Scientist: The surface this antibody Fv covers is a mostly helical patch on the transcriptional regulator MraZ from Burkholderiales.

The target sequence is: MFQGTSVLAMDAKGRTAVPTRFRETLAQQCGGQLTLVKSPEGCLKLYPQPIWLELRARLLALPQDAAAWRRFLLGSAQDVELDSAGRFLIAPELRSFAKLQRDLKFMGVGSHFELWDAQVHADHEAATMASAMPASIAELNF

The starting design is: VH: QVQLVQSGAEVKKPGASVKVSCKAFGYKITDLLIHWVRQAPGQGLEWVGWIDSFTGKTNYAQKFQGRVTMTRDTSISTAYMELSRLRSDDTAVYYCARMPLLDPLEGIWGQGTMVTVSS VL: DIQMTQSPSSVSASVGDRVTIACRASESIDGYLNWYQQRPGKAPQLLIYAASNLESGVPSRFSGSGSGTDFTLTINSLQPEDFATYYCQQAFSLPLTFGGGTKLEIK

Backbone model:
Amino acid sequence: MFQGTSVLAMDAKGRTAVPTRFRETLAQQCGGQLTLVKSPEGCLKLYPQPIWLELRARLLALPQDAAAWRRFLLGSAQDVELDSAGRFLIAPELRSFAKLQRDLKFMGVGSHFELWDAQVHADHEAATMASAMPASIAELNF
Amino acid sequence: QVQLVQSGAEVKKPGASVKVSCKAFGYKITDLLIHWVRQAPGQGLEWVGWIDSFTGKTNYAQKFQGRVTMTRDTSISTAYMELSRLRSDDTAVYYCARMPLLDPLEGIWGQGTMVTVSS
Amino acid sequence: DIQMTQSPSSVSASVGDRVTIACRASESIDGYLNWYQQRPGKAPQLLIYAASNLESGVPSRFSGSGSGTDFTLTINSLQPEDFATYYCQQAFSLPLTFGGGTKLEIK
């Protein structure tokens, strides 16, 4: 279970790091092996590799009418391995897709992570706050 | 129907190697993460490792690192596990399986392959 | 490595009984727990994945619950075909590990 947001920086080479608090769990769960994938929401998703492999199997099993979305998700997949400082390189195509600049938001969202450009994320949150709250969320009484 | 069918029983001497096959029917092997699990006579289950049949990447339990090699031949939808430098305590039934994490496709086990290591 | 401890190691019960089998992880595995049934001379069969989800074709008398470190498998209204050994298995951390098994004997 991963949760919480961290503010991170991307270096000039396109590297960033997984926050320290998640590194031990990732070492145990996946040996520091993860996969980056494009998200329709305009961020990148970062999966511990076993979680990605299960999702990939479900994608491959979908019927032909899912082919375009299957191509979008699988074609974007980049395997990464964390180095000794917990860093990984983000391919230029993925940086371009997610509009990544220097300032990033790194979020645990259950079984995996999301990586956002900080400004794109701020805009996305503003849009969420402006939208109608689904009944399923409202019933939880925050 | 989806099935995993394994090669037949093997008797080996200590120091030899064994190669067990696992053939997939009803779907492509490339859609599978294949686990290998063993069970010594009268004992519980022990995970040996896995192979991602799509990429060929593997992950082995530390106990077997250096002695086990997992491969696949996608043209015949078959995964393989080879265990070298066999010892008497490697005597077990070896299973190939698809084992779930959170929300898998159907979980499926092969019928098992008995490997007996005796002098 | 995450150790999985099952209890009891064996249980005798009658047809129609409710049976509960416990499984404890040495550290949190969230909900990454599977239950298997193994009949004598057969390969294990998946019963439950992700702690509480019934695999397709498994009778509804089987149910699973728990999260974190403590999990249970419950068989309501035991049937003669339920005579088997039951294993829990964590899927959170490599290496994947199994409980020691619980042998269910029908009286």
């Amino acid at each position: 279970m991963f949760q919480g947001t961290s503010v991170l920086a991307m270096d000039a080479k396109g590297r960033t790091a997984v926050p320290t608090r998640f590194r031990e769990t990732l070492a145990q769960q996946c040996g520091g092996q993860l996969t980056l994938v494009k998200s329709p929401e305009g961020c990148l998703k970062l999966y511990p590799q076993p979680i990605w492999l299960e999702l990939r199997a479900r994608l491959l099993a979908l019927p032909q009418d899912a082919a375009a979305w299957r191509r979008f998700l699988l074609g974007s997949a980049q395997d990464v391995e964390l180095d000794s400082a917990g860093r990984f390189l983000i391919a230029p195509e993925l940086r371009s897709f997610a509009k990544l600049q220097r300032d990033l938001k790194f979020m645990g969202v259950g079984s995996h992570f999301e990586l956002w450009d900080a400004q794109v994320h701020a805009d996305h949150e503003a849009a969420t706050m402006a939208s109608a709250m689904p009944a399923s969320i409202a019933e939880l009484n925050f | 129907q989806v099935q995993l069918v394994q090669s037949g029983a093997e008797v080996k001497k200590p120091g030899a190697s064994v190669k067990v096959s696992c053939k997939a029917f009803g779907y492509k092997i490339t859609d599978l993460l294949i686990h290998w699990v063993r069970q010594a006579p009268g004992q519980g289950l022990e995970w040996v490792g896995w192979i991602d049949s799509f990429t060929g990447k593997t992950n082995y339990a530390q106990k077997f690192q250096g002695r086990v090699t997992m491969t696949r031949d996608t043209s015949i939808s078959t995964a393989y596990m080879e265990l070298s430098r066999l010892r008497s305590d490697d005597t077990a039934v070896y299973y190939c399986a698809r084992m779930p994490l959170l929300d898998p496709l159907e979980g499926i086990w092969g019928q098992g392959t008995m490997v007996t290591v005796s002098s | 490595d995450i150790q999985m401890t099952q209890s009891p190691s064996s249980v005798s019960a009658s047809v129609g009984d409710r049976v509960t089998i416990a499984c404890r992880a040495s550290e949190s595995i969230d909900g990454y727990l599977n239950w298997y049934q193994q009949r004598p001379g057969k390969a294990p069969q998946l019963l439950i994945y992700a702690a509480s989800n019934l695999e397709s074709g498994v009778p509804s008398r089987f149910s699973g619950s728990g999260s974190g470190t403590d999990f249970t498998l419950t068989i309501n209204s035991l049937q003669p075909e339920d005579f088997a050994t039951y294993y829990c298995q964590q899927a959170f951390s490599l290496p994947l590990t199994f409980g020691g098994g619980t042998k269910l004997e029908i009286k």

How does the antibody sit on that patch?

Colleague: The contacts and outcomes here all come from scoring the interfaces of computed structures, with nothing measured. Numbering runs sequentially along each chain, and antibody residues carry VH or VL. The VH loops cover the target from P50 to A61, with the CDR-H3 backbone hydrogen bonding to target E54. The VL loops reach target M1, T25, Q28 and I51. Each variant is compared with the parent sequence, meaning the best design up to that point.

Scientist: What does VL S93D, in CDR-L3, do?

Colleague: Predicted affinity falls sharply. The serine rests against target Q28, whereas the aspartate variant cannot be placed reliably. A larger, charged group may be hard to accommodate there.

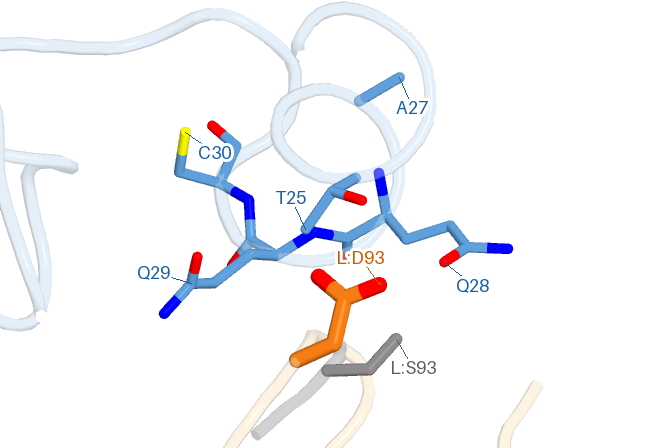
VL S93D is overlaid on the parent's pose near target T25, Q28 and Q29, with the old side chain gray, the new one orange and target residues blue. The close-ups each come from a single predicted structure, whose polar contacts are dashed; a bond that most other predictions lack is treated as absent in the text.

Scientist: And VH L105Y, in CDR-H3?

Colleague: It scores below the parent sequence. Leucine lies against target A57 and A61, a small nonpolar surface suited to an aliphatic side chain. Where tyrosine would sit is uncertain.

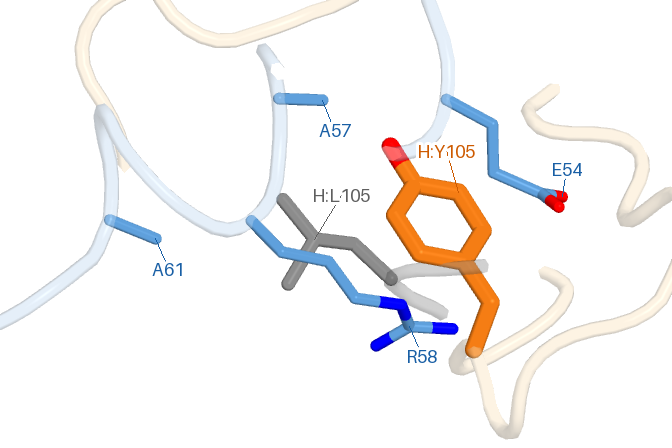
VH L105Y is shown with target E54, A57, R58 and A61.

Scientist: What about VH L105F?

Colleague: Predicted binding is weaker again, and the pose is equally unresolved. Phenylalanine lacks tyrosine's hydroxyl, so the rigid ring they share is the likelier difficulty beside those alanines.

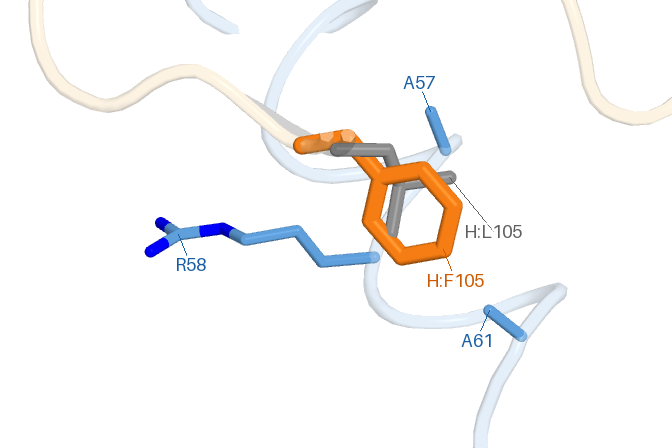
VH L105F appears beside target A57, R58 and A61.

Scientist: How does VH P100L, in the same loop, fare?

Colleague: It brings a large predicted loss. Proline only grazes target E54, and the variant has no dependable pose, so contacts don't explain this. Proline's restricted backbone may help shape CDR-H3.

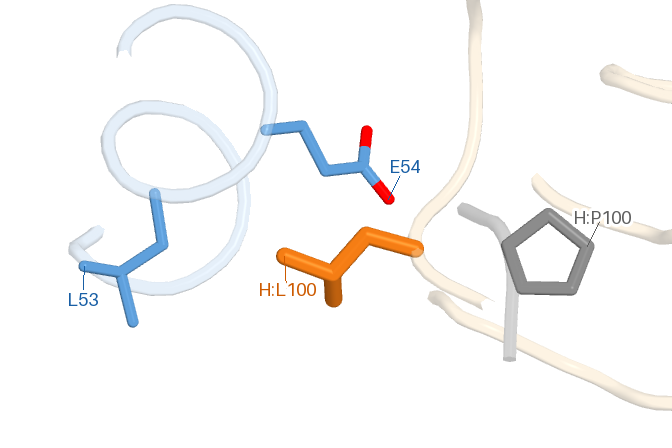
VH P100L is drawn with target L53 and E54.

Scientist: What happens with VL F92R, in CDR-L3?

Colleague: The variant scores far below the parent sequence. Phenylalanine leans on target T25, while arginine's placement remains unclear. A flexible, charged chain is plausibly a poor substitute for a flat nonpolar face.

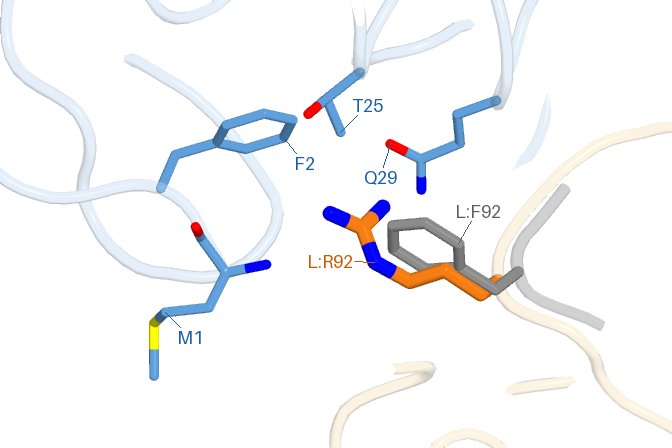
VL F92R is overlaid on the parent's pose near target M1, F2, T25 and Q29.

Scientist: Suppose VH D103G in CDR-H3 comes together with VL D30Y in CDR-L1?

Colleague: Predicted affinity rises greatly, and both replacements enter the parent sequence. Glycine gives up the aspartate's packing and salt bridge with target R58 but keeps the backbone hydrogen bond to target E54. Tyrosine loses a hydrogen bond to the backbone of target M1, still lies against that residue, and adds packing and a hydrogen bond with target T25.

Elsewhere, VH Y27 meets target A61, VH F54 meets target L60, and the VH P104 backbone bonds to target R58. VH L101 leaves target I51, and VH L105 leaves target A57 and A61. Glycine may let the loop resettle while tyrosine covers more surface, but this variant cannot divide the credit.

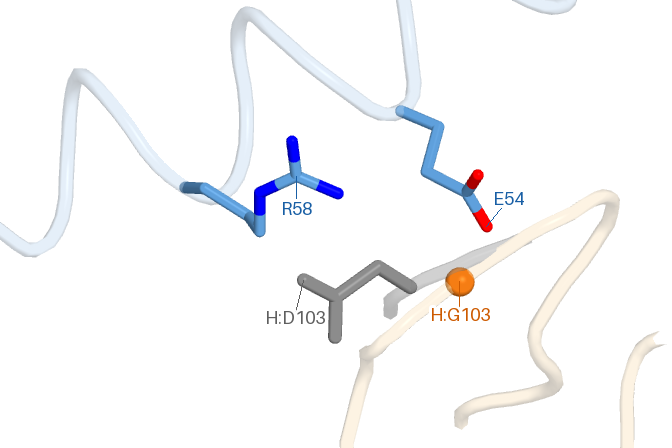
VH D103G is shown with target E54 and R58.

Scientist: On that background, what does VL F92W do?

Colleague: Predicted binding is much weaker. Phenylalanine now nestles among target T25, Q28 and Q29, and the tryptophan variant finds no trustworthy pose. Being aromatic seems insufficient, so size and shape probably matter.

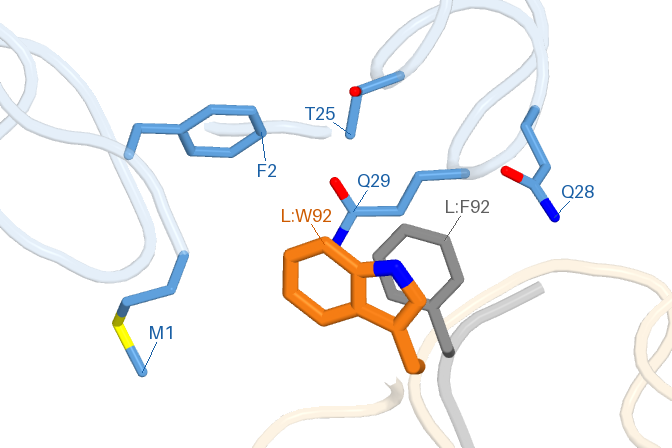
VL F92W appears with target M1, F2, T25, Q28 and Q29.

Scientist: And VH L101I, in CDR-H3, paired with VL F92V?

Colleague: That is a predicted loss. Isoleucine keeps target P50 and the backbone bond to target E54, while trading packing against E54 for target I51. Valine retains target Q29 but loses T25 and Q28. Other contacts shift too: VL L94 gains a backbone bond with target Q28, and VH P104 loses its bond to target R58. Valine's shorter reach may be responsible, though neither replacement is isolated.

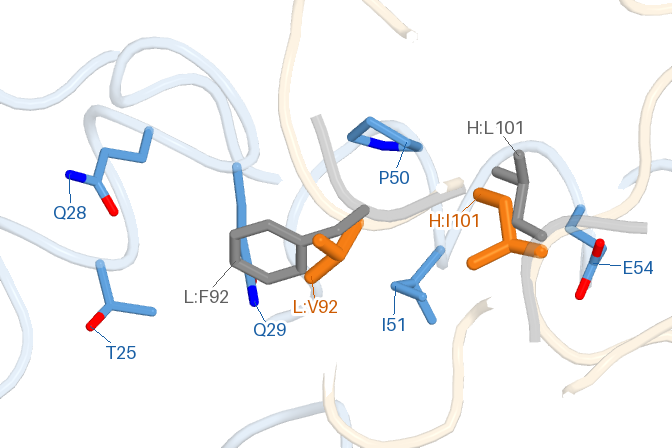
VH L101I and VL F92V are drawn with target T25, Q28, Q29, P50, I51 and E54.

Scientist: Where does VL L94Y, in CDR-L3, come out?

Colleague: It scores above the parent sequence and is carried forward. Leucine merely brushes target Q29, and tyrosine is just as lightly engaged with target P50, so the benefit may be indirect. Hydrogen bonds appear from VH K57 to target Q49 and from VL Y32 to target Q29. Meanwhile, VH K57 loses its salt bridge with target D79, VH W50 leaves target P50, and VH L105 leaves target R58.

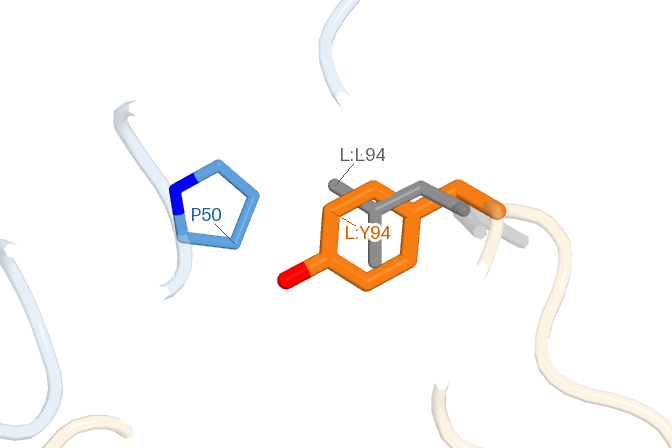
VL L94Y is shown beside target P50.

Scientist: What about VH F54Y, in CDR-H2?

Colleague: Predicted affinity is essentially unchanged, so phenylalanine stays. Either ring rests against target R56 and L60, and the hydroxyl appears to add little.

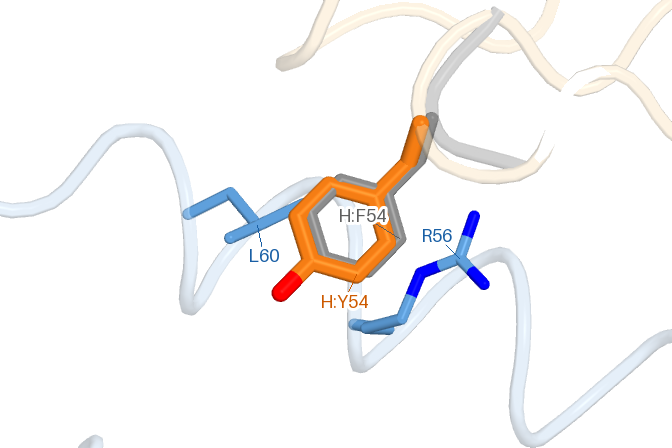
VH F54Y appears with target R56 and L60.

Scientist: How do VH D31V in CDR-H1 and VH L105D in CDR-H3 do together?

Colleague: They score far below the parent sequence. Valine preserves the aspartate's contact with target L60. VH L105 only skims target E54, A57 and R58, but aspartate there puts a negative charge near E54. VL S93 also loses its hydrogen bond to the backbone of target Q28. Repulsion is a reasonable suspect, although the valine could contribute.

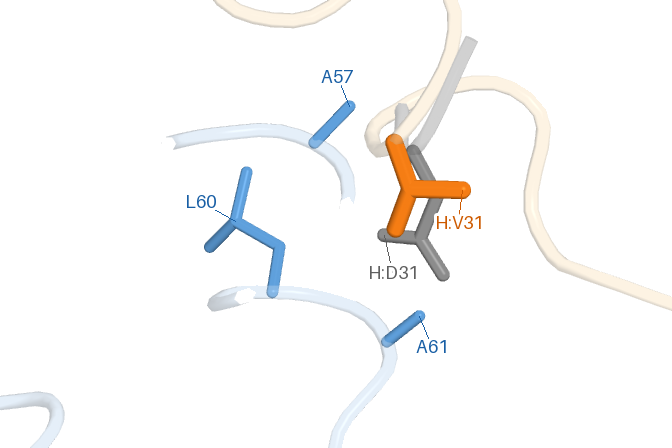
VH D31V is drawn with target A57, L60 and A61.

Scientist: What follows from VL Y30S?

Colleague: A large predicted loss. Serine hardly reaches target M1 and gives up tyrosine's packing and hydrogen bond with target T25. VL Y32 also loses target M1, and VL S93 its bond to target Q28, although VH L105 gains contact with target E54. A hydroxyl on so short a side chain apparently cannot stand in.

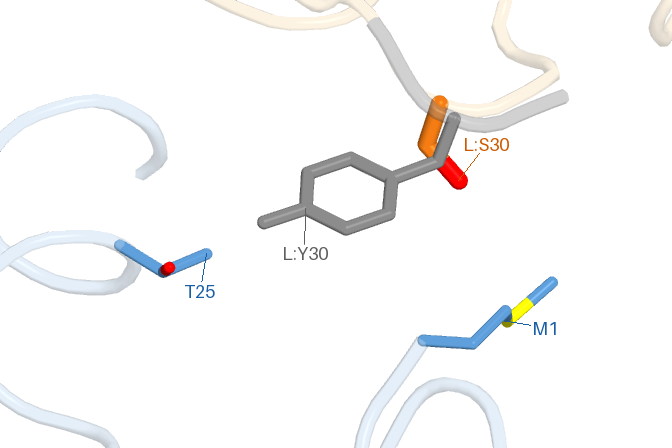
VL Y30S is shown with target M1 and T25.

Scientist: And VL Y30I?

Colleague: Predicted affinity drops steeply here too. Isoleucine makes only glancing contact with target M1, and the surrounding contacts change as they do with serine. Together, these variants suggest the site favors tyrosine's combination of reach, ring and hydroxyl.

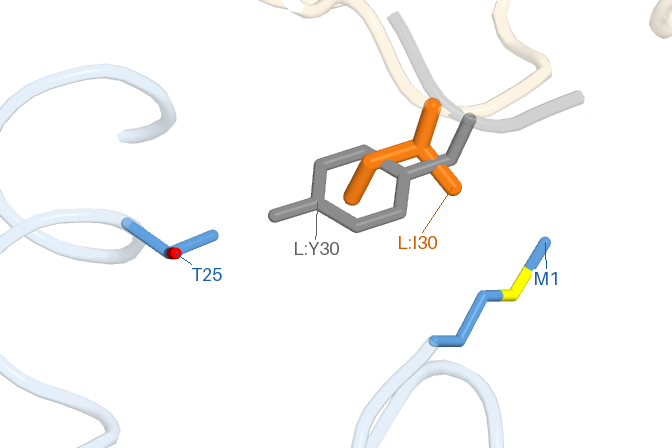
VL Y30I appears beside target M1 and T25.

Scientist: What does VH L101V do?

Colleague: Predicted binding is stronger, and valine joins the parent sequence. It lets go of target I51 but keeps leucine's packing against target P50 and E54, along with the backbone bond to E54. VL S93 now presses against target Q28 and VL Y94 against target P50, while VH K57 loses its bond to target Q49. The smaller side chain may let CDR-L3 settle closer.

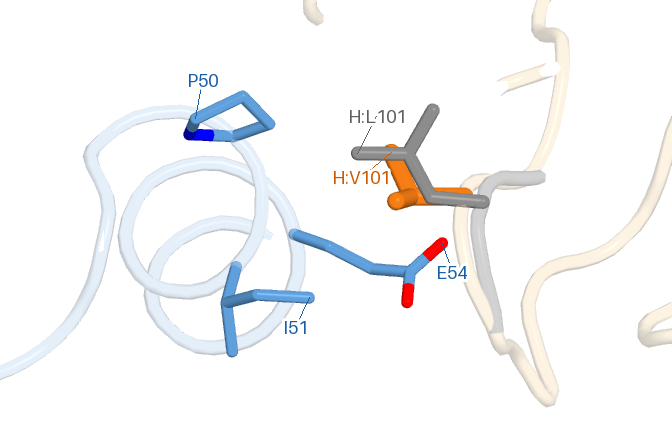
VH L101V is drawn with target P50, I51 and E54.

Scientist: How about VH Y27V, in CDR-H1?

Colleague: It scores about level with the parent sequence, so tyrosine stays. Tyrosine touches target A61, whereas valine has no lasting contact, and VH L33 picks up target L53. The lost contact seems either minor or compensated.

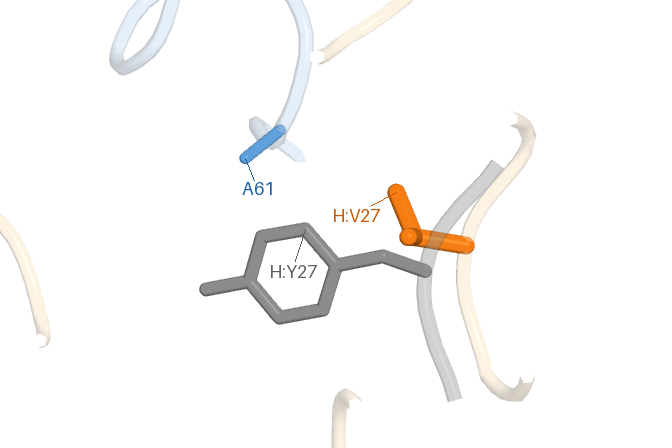
VH Y27V is shown near target A61.

Scientist: Which design is best overall?

Colleague: The one carrying VH L101V, VH D103G, VL D30Y and VL L94Y. It scores far above the start, and its interface is confidently predicted.

Its sequence is: VH: QVQLVQSGAEVKKPGASVKVSCKAFGYKITDLLIHWVRQAPGQGLEWVGWIDSFTGKTNYAQKFQGRVTMTRDTSISTAYMELSRLRSDDTAVYYCARMPVLGPLEGIWGQGTMVTVSS VL: DIQMTQSPSSVSASVGDRVTIACRASESIYGYLNWYQQRPGKAPQLLIYAASNLESGVPSRFSGSGSGTDFTLTINSLQPEDFATYYCQQAFSYPLTFGGGTKLEIK

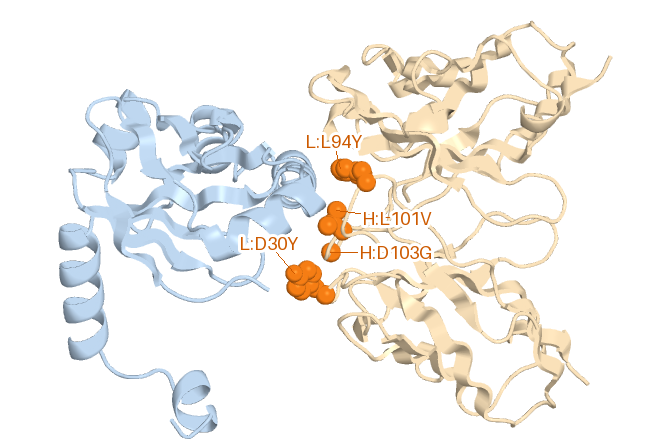
The whole final complex shows the target in pale blue and the binder in pale orange, with side chains that differ from the start as orange spheres.

Scientist: So what does this target want from a binder?

Colleague: Around target M1, T25, Q28 and Q29, the predictions favor tyrosine at VL 30, phenylalanine at VL 92 and a small serine at VL 93. Beside target P50, they favor tyrosine at VL 94 and a compact valine at VH 101. Target E54 takes backbone hydrogen bonds from VH 101 to 103, with proline preferred at VH 100. Glycine at VH 103 belongs to the best design, though its own contribution is unknown. VH D52 pairs with target R56, and either phenylalanine or tyrosine at VH 54 covers target R56 and L60.

The predictions disfavor aspartate at VL 93, arginine or tryptophan at VL 92, serine or isoleucine at VL 30, leucine at VH 100, and phenylalanine or tyrosine at VH 105. Less certainly, because the evidence comes from paired replacements, they also argue against shrinking VL 92 or placing a negative charge beside target E54.